A tryptophan on a β-strand, with a proline and a tyrosine in the loop just beyond it, marks the site approached here on the DUF302 domain-containing protein from Acidithiobacillus. The binder was a nanobody. All structures and outcomes below came from computer prediction, and none was measured at the bench.

Target sequence: MDNSLLAGLFHWYSPYDVAQTARQLEDALKVQGFTIFTHFDHSRAAQEVGYQMLPTEVLVFGNPKGGTPLMLAAPTLAIDLPSKILIRQDKNLTVEVFFNRRALK

Starting nanobody: QVQLQESGGGLVQAGGSLRLSCAASGRISSIIVMGWYRQAPGKERELVATIFANGNTYYADSVRGRFTIARDNAKNTVYLQMNSLNPEDTAVYYCNALFIDYSGLRPDEYWGQGTQVTVSS

The predicted pose of the binder on its target:
């Protein structure tokens, strides 16, 4: 299997479809003390403007206890927080989950 | 650094049972998903079972109804109870975990070294 780290992204394969993967990850993150700030459904947004896009969702999540000390030490880090997870179906119908990995120093 | 340690593999007769354990240790962040994969000689590694931090589970069709995955969140340990084993279940079983650190900025994936399960007829 080809291990791709596109633009510093880490990815993981999900056995569920995109919508269910997003719900499972949201609930798992909440159990672990994270807040889900918002959620974007890019494929639905694309459909509303006349395009077809394979299922694509983004979760925006974080924990001020972890994020605030980082921003106090490096204020411009605020542009990269809170964190984001991309959940998408690829052209082979595989469901992938992407995170930033070692994206911040 | 996180380490995953599998245990519980071995030789068992067909129809028997084994329980695998996978314990996470080291500087552990929040575990989001844990699971088991297996690889038989000459075959590709395949997903066996997963468990999310919320308790929801997934099983491959080949093991559904025979295997059960469970998690002890306090110990960062996942278990795979394998019942009604048959020779087709013979493989090296690997534990896998997806972690995210407390800040939410450093996800990582870890694999154990594997434990051999051999089912004899």
């Amino acid at each position: 299997m080809d291990n791709s780290l596109l633009a510093g992204l880490f990815h993981w394969y999900s056995p569920y479809d995109v919508a269910q993967t997003a719900r499972q990850l949201e609930d798992a993150l909440k159990v672990q003390g994270f807040t889900i700030f918002t959620h974007f459904d890019h494929s639905r947004a694309a459909q509303e403007v006349g395009y077809q896009m394979l299922p694509t969702e983004v979760l925006v999540f974080g924990n001020p206890k972890g994020g605030t000390p980082l921003m106090l030490a490096a204020p411009t880090l605020a542009i990269d927080l809170p964190s984001k997870i991309l959940i998408r179906q690829d052209k082979n119908l595989t469901v992938e989950v992407f995170f930033n990995r070692r994206a911040l120093k | 650094q996180v380490q995953l340690q599998e245990s519980g593999g071995g030789l068992v007769q067909a129809g028997g049972s084994l329980r695998l354990s996978c314990a996470a240790s080291g500087r552990i962040s929040s575990i989001i998903v844990m699971g088991w994969y297996r690889q038989a000689p000459g075959k590709e590694r395949e997903l066996v079972a997963t468990i999310f931090a919320n308790g929801n589970t997934y099983y491959a069709d080949s093991v559904r109804g025979r295997f059960t995955i469970a998690r002890d969140n306090a110990k960062n340990t996942v278990y795979l109870q394998m019942n009604s084993l048959n020779p087709e279940d013979t493989a090296v079983y690997y534990c896998n975990a997806l972690f995210i650190d407390y800040s939410g900025l450093r996800p990582d994936e870890y694999w154990g070294q594997g434990t051999q399960v051999t089912v004899s007829s």

Numbering runs sequentially along each chain and follows no antibody scheme. At the start, the nanobody's CDR1 and CDR2 lay against target Trp12, Pro15, Tyr16 and the helix spanning Gln24 to Gln32. CDR3 reached across target Phe10, Phe61 and Phe99. Each trial altered the nanobody and was compared with the baseline, the best design up to that point.

## Trial 1

S30N and V33Y in CDR1 came with N54K and Y58M in CDR2. The original residues touched, respectively, target Gln32, Trp12, Gln24 with Asp27, and Pro15 with Tyr16. The modelled interface held level, so the baseline stayed. Tyr33 hydrogen-bonded to target Trp12, Met58 also reached that ring, and Lys54 formed a salt bridge with target Asp27. Lost polar links to target Gln24 and Arg101 may have offset these gains.

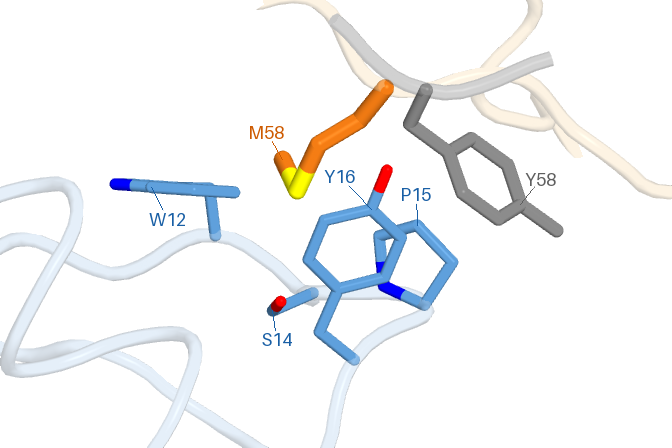
Y58M beside target Trp12, Pro15 and Tyr16, with the old side chain gray, the new one orange and target residues blue. Only one of the repeated predictions is pictured each time, with dashes for its possible hydrogen bonds; the text counts only contacts that most of the models share.

## Trial 2

V33A shortened the CDR1 side chain resting on target Trp12. The modelled interface deteriorated, and the change was dropped. No reliable pose emerged, but a lone methyl group was probably too small to cover the indole.

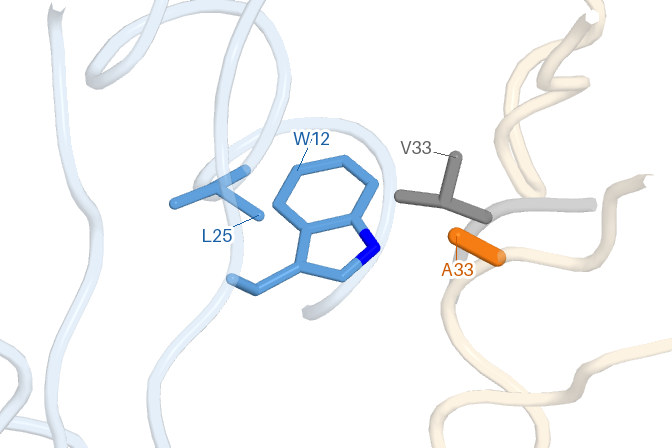
V33A with target Trp12 and Leu25.

## Trial 3

N56S and T57R altered CDR2 residues hydrogen-bonded to target Gln24 and Tyr16, respectively. In CDR3, L98Y and E109A replaced residues lying on target Phe10, with Leu98 also meeting target Phe99. Together they made the modelled interface deteriorate and were discarded. The binder could not be placed with confidence, leaving the cause unresolved.

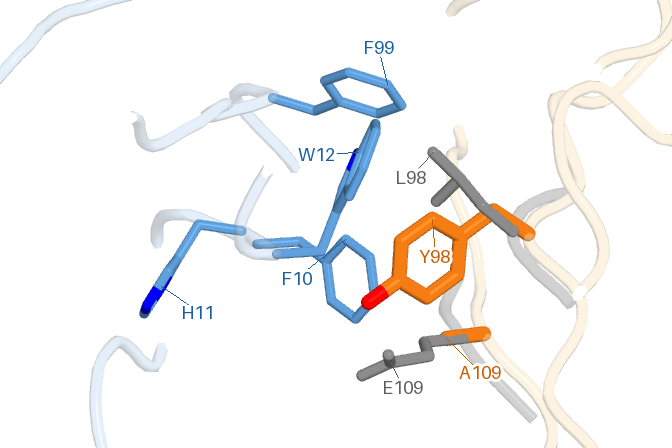
L98Y and E109A near target Phe10, Trp12 and Phe99.

## Trial 4

D108E lengthened the CDR3 acid paired with target Arg101. The modelled interface was essentially unchanged, and the baseline stood. Glu108 lost the salt bridge and only grazed target Phe10, suggesting that this ion pair contributed little here.

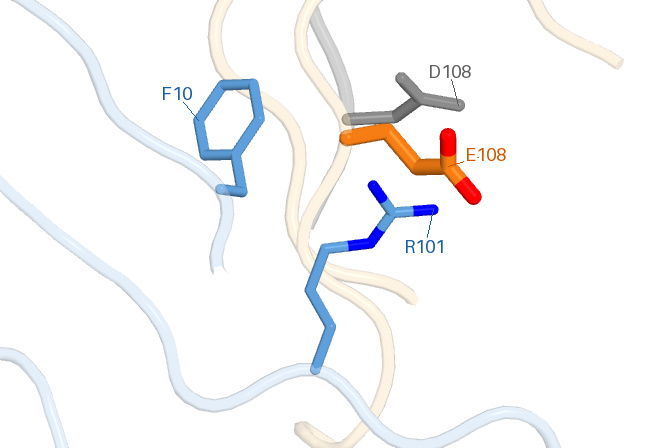
D108E with target Phe10 and Arg101.

## Trial 5

F52M replaced a CDR2 ring that contacted target Trp12, Tyr16, Gln24 and Ala28. This made little difference to the modelled interface, and phenylalanine was retained. Met52 settled against target Gln24 and Leu25, so a flexible nonpolar chain could apparently substitute for the ring.

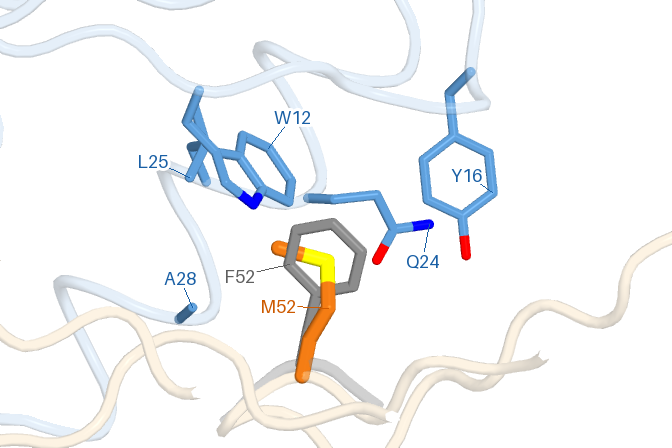
F52M among target Trp12, Tyr16, Gln24, Leu25 and Ala28.

## Trial 6

F52Y added a hydroxyl to that same ring, while G104Q gave a side chain to the CDR3 glycine whose backbone bonded to target Ser83. The modelled interface deteriorated, and neither was kept. There was no trustworthy pose to inspect. Burying the hydroxyl or crowding the glycine's position could each have been costly.

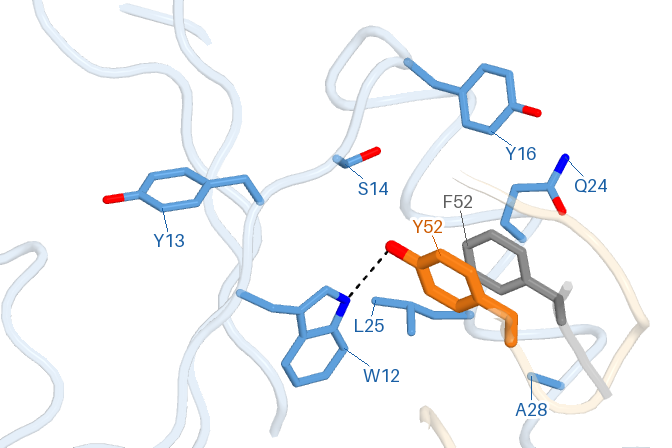
F52Y near target Trp12, Tyr16, Gln24 and Ala28.

## Trial 7

P107M replaced a CDR3 proline lying against target Phe99 and Asn100. The modelled interface improved, making this the baseline. Met107 packed among target Phe10, Ile85 and Phe99, probably filling a hydrophobic patch beyond proline's reach. Nearby, binder Ile100 gained target Leu29 and Phe34, and the backbone of binder Tyr102 bonded to target Asn63.

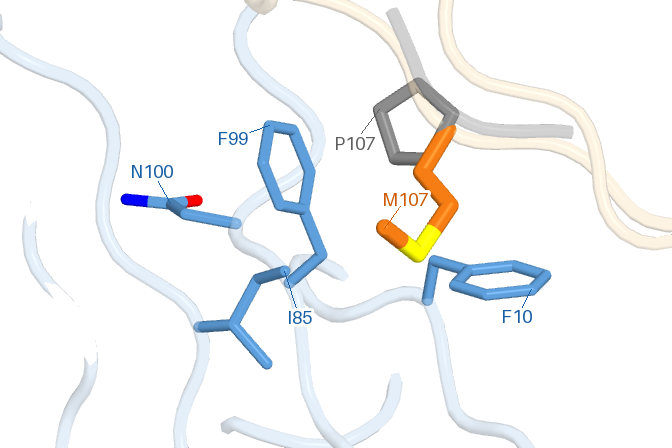
P107M with target Phe10, Ile85, Phe99 and Asn100.

## Trial 8

R106F exchanged a CDR3 arginine that only brushed target Phe99. The modelled interface neither gained nor lost appreciably, and the change was set aside. Phe106 lay against target Arg102 and Leu104, contacts perhaps too peripheral to matter.

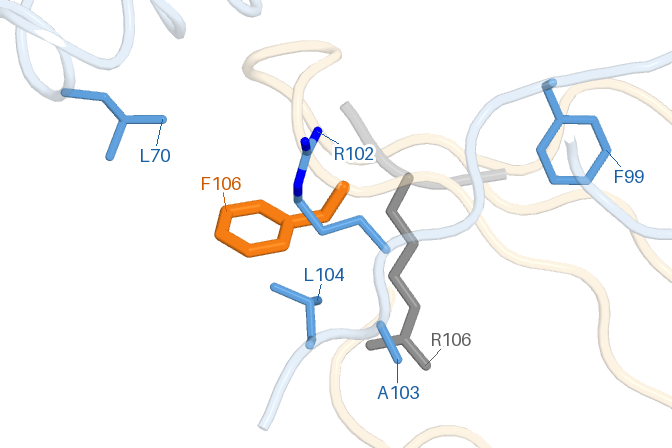
R106F near target Phe99, Arg102 and Leu104.

## Trial 9

I100F enlarged the CDR3 residue nestled against target Leu29, Phe34 and Phe61. Isoleucine stayed, because the modelled interface deteriorated. The new ring met target Phe34, Phe61 and Phe99, but binder Tyr102 lost its hold on target Asn63, Lys65 and Gly66. The extra bulk probably displaced the neighbouring stretch of loop.

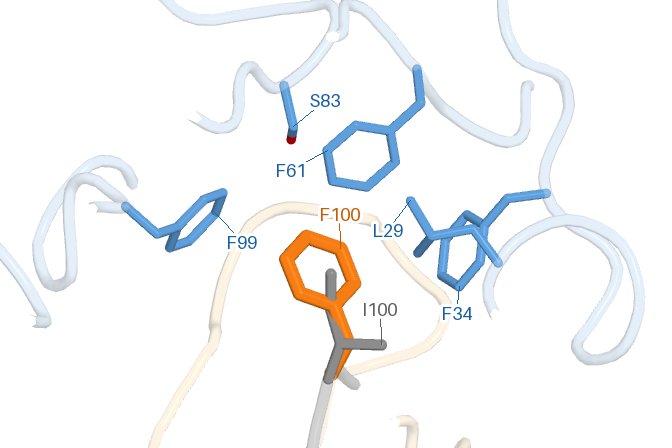
I100F among target Leu29, Phe34, Phe61 and Phe99.

## Trial 10

I32D put an acid where CDR1 touched target Gln32, and E109L removed one where CDR3 touched target Phe10. The modelled interface deteriorated sharply, and both were rejected. No dependable pose was obtained. A charge beside the target helix's nonpolar face was a plausible cause, though it was not tested alone.

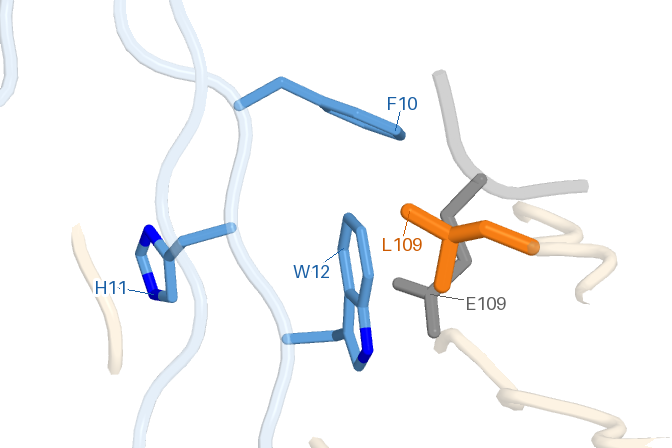
E109L beside target Phe10, His11 and Trp12.

## Trial 11

N56D altered the CDR2 partner of target Gln24. In CDR3, Y102S removed a ring lying on target Lys65 and Gly66, and D108V replaced an acid now barely reaching target Phe10 and Arg101. The modelled interface deteriorated, leaving the baseline in place. Asp56 kept its hydrogen bond, although binder Asn54 lost its own to target Gln24. Ser102 gave up both the packing and the backbone bond to target Asn63, possibly the main cost.

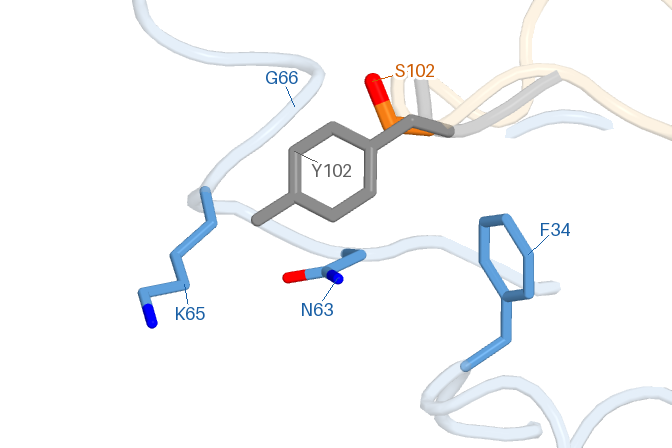
Y102S with target Phe34, Asn63, Lys65 and Gly66.

## Trial 12

A53V and N54H changed CDR2 residues on the target helix, where Ala53 touched Ala28 and Gln32, and Asn54 touched Gln24 and Asp27. R106D and D108E changed CDR3 residues with only glancing contacts. With all four, the modelled interface improved, and they entered the baseline.

Val53 additionally reached target Val31, while His54 kept the bond to target Gln24 and spread onto Ala28. Asp106 and Glu108 both formed salt bridges with target Arg101. Fuller helix coverage and complementary charge may both have helped, although D108E alone had been neutral earlier.

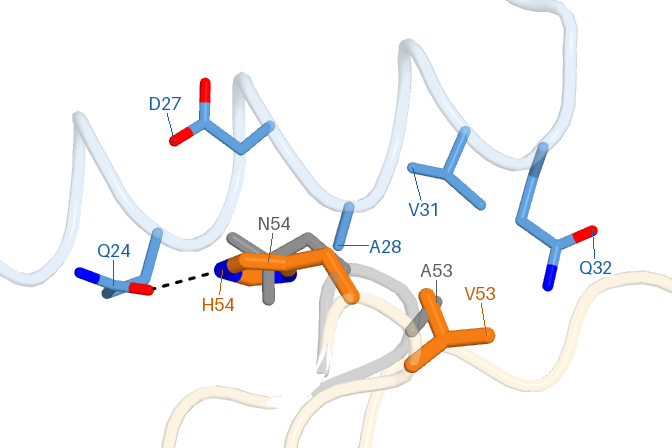
N54H and A53V along target Gln24, Asp27, Ala28, Val31 and Gln32.

## Trial 13

I31N and V33L altered CDR1, where Ile31 bonded through its backbone to target Gln32 and Val33 now only skimmed target Trp12. T50W enlarged a CDR2 residue with no lasting contact. The modelled interface improved, and the set was carried forward. Asn31 preserved the backbone bond, Leu33 packed against target Trp12, and Trp50 covered target Trp12, Ser14 and Pro15. Better burial of the target's tryptophan was a likely reason, consistent with trial 2.

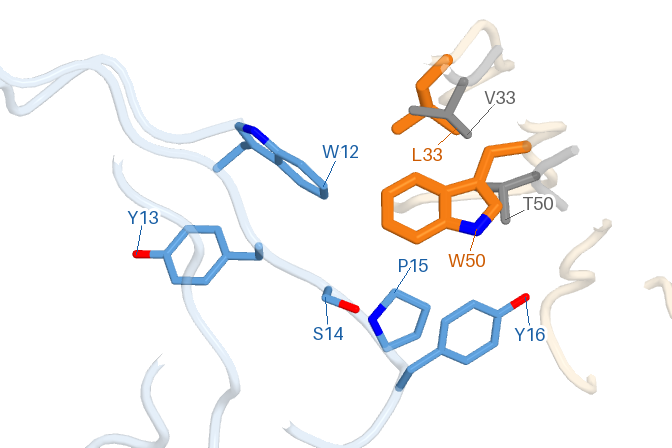
T50W and V33L around target Trp12, Ser14 and Pro15.

## Trial 14

I32F enlarged the CDR1 residue on target Ala28. In CDR3, D101L, S103K and M107V replaced residues that respectively grazed target Phe34, touched Gly66, and lay on Phe10 and Phe99. A large deterioration of the modelled interface followed, and none was adopted. Phe32 spread along the target helix, Leu101 found no steady partner, and Lys103 stayed on target Gly66. Val107 lacked methionine's backbone bond to target Arg101, and binder Ile100 left target Phe61. The bulkier Phe32 may have shifted the binder, but no change was isolated.

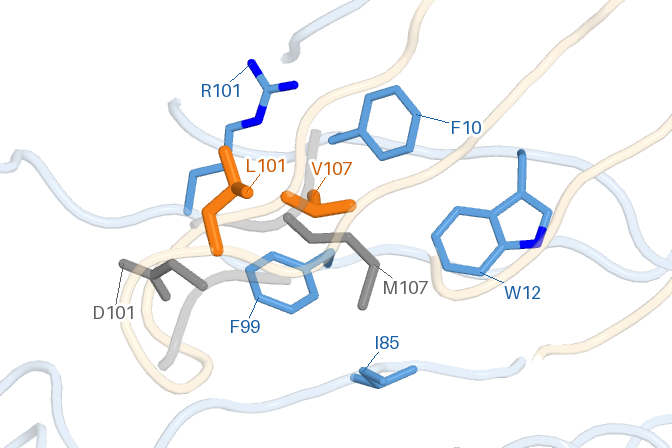
M107V and D101L with target Phe10, Ile85, Phe99 and Arg101.

## Trial 15

N96M and S103E altered CDR3, where Asn96 had no steady contact and Ser103 touched target Gly66. The modelled interface remained about the same, as did the baseline. Met96 still found no partner. Glu103 extended to target Leu70, whose nonpolar side chain presumably offered a carboxylate little.

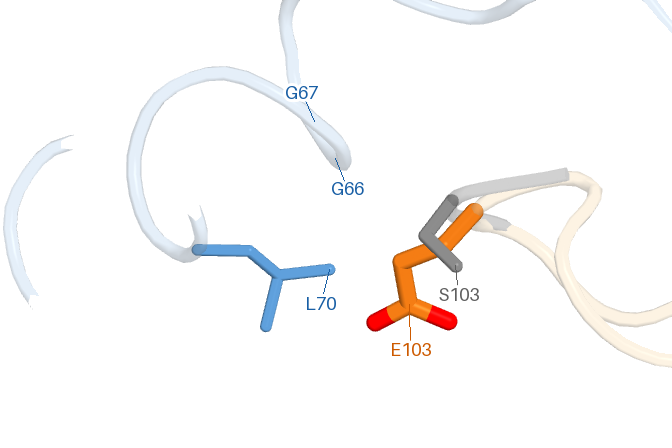
S103E beside target Gly66, Gly67 and Leu70.

## Trial 16

N56S and T57P replaced CDR2 residues hydrogen-bonded to target Tyr16, and S103G removed the CDR3 side chain on target Gly66. No clear shift appeared in the modelled interface, so the baseline was kept. Ser56 bonded to target Gln24 instead, and Gly103 made only faint contact. Pro57 retained the bond to target Tyr16, probably because proline still supplies a backbone carbonyl.

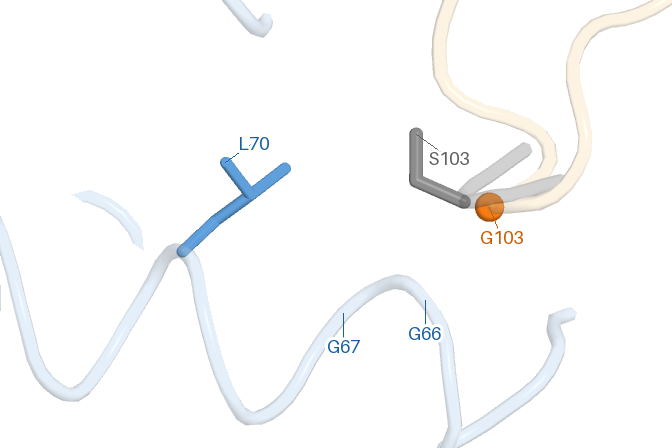
S103G near target Gly66, Gly67 and Leu70.

## Trial 17

W50F trimmed the CDR2 ring over target Trp12, Ser14 and Pro15, while S103V made the CDR3 residue on target Gly66 nonpolar. The pair improved the modelled interface and joined the baseline. Phe50 packed on target Trp12, Pro15 and Tyr16, and Val103 added target Leu70. Binder Leu105 also gained a backbone-to-backbone hydrogen bond with target Arg102. A snugger ring, a better match to the leucine, or both could have been responsible.

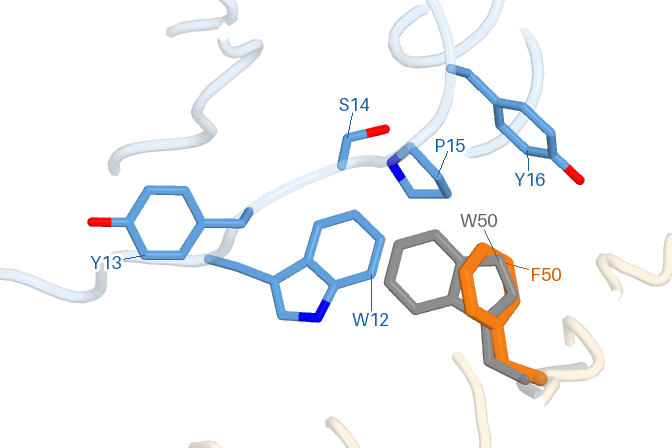
W50F with target Trp12, Ser14, Pro15 and Tyr16.

## Trial 18

V53G, V103A and L105G each shrank a nonpolar residue. CDR2 Val53 had covered target Ala28, Val31 and Gln32. In CDR3, Val103 had touched target Gly66 and Leu70, and Leu105 target Leu81, Arg102 and Leu104. The modelled interface deteriorated greatly, and all were discarded. Each replacement barely reached the target, and polar links to target Asn63, Arg101 and Arg102 disappeared. Lost packing and a floppier backbone probably combined, with position 103 the least suspect, since glycine had been tolerated there.

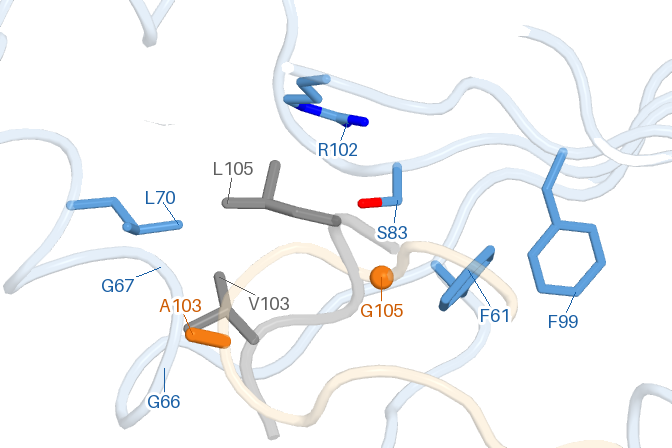
L105G and V103A with target Phe61, Gly66, Leu70, Phe99 and Arg102.

## Trial 19

I32Y placed a phenol ring where CDR1 rested on target Ala28. This single change made the modelled interface deteriorate severely and was not kept. No credible pose resulted. Together with the aspartate and phenylalanine variants, it suggested a tight, nonpolar space suited to isoleucine.

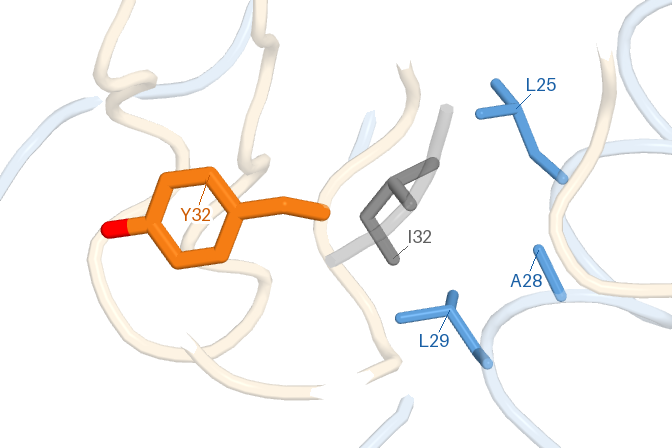
I32Y, laid onto the earlier design's pose, near target Leu25, Ala28 and Leu29.

## The final design

The best design overall came from trial 17 and carried I31N, V33L, T50F, A53V, N54H, S103V, R106D, P107M and D108E. Its modelled interface was confidently predicted and greatly improved over the start.

Final nanobody: QVQLQESGGGLVQAGGSLRLSCAASGRISSNILMGWYRQAPGKERELVAFIFVHGNTYYADSVRGRFTIARDNAKNTVYLQMNSLNPEDTAVYYCNALFIDYVGLDMEEYWGQGTQVTVSS

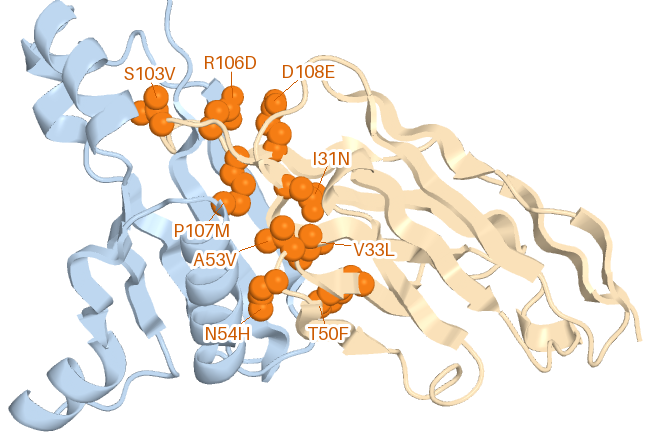
The final complex, with the target pale blue, the binder pale orange and side chains that differ from the start as orange spheres.

The predictions favored fitted nonpolar packing. Around target Trp12, Pro15 and Tyr16, they preferred a binder with leucine at 33 and phenylalanine at 50. Along the target helix, they favored binder Ile32 and Val53, with His54 bonding to target Gln24. Methionine at binder position 107, against target Phe10, Ile85 and Phe99, gave the only gain traced to a single change. The favored CDR3 also retained Ile100, Tyr102, Gly104 and Leu105, set valine against target Leu70, and offered acids at 106 and 108 to target Arg101, although these last substitutions helped only in combinations.

The predictions argued against aromatic rings at binder positions 32 and 100 and against alanine at 33. Less certainly, since other changes accompanied them, they disfavored a charge at 32 and the removal of bulk at 53, 102 or 105.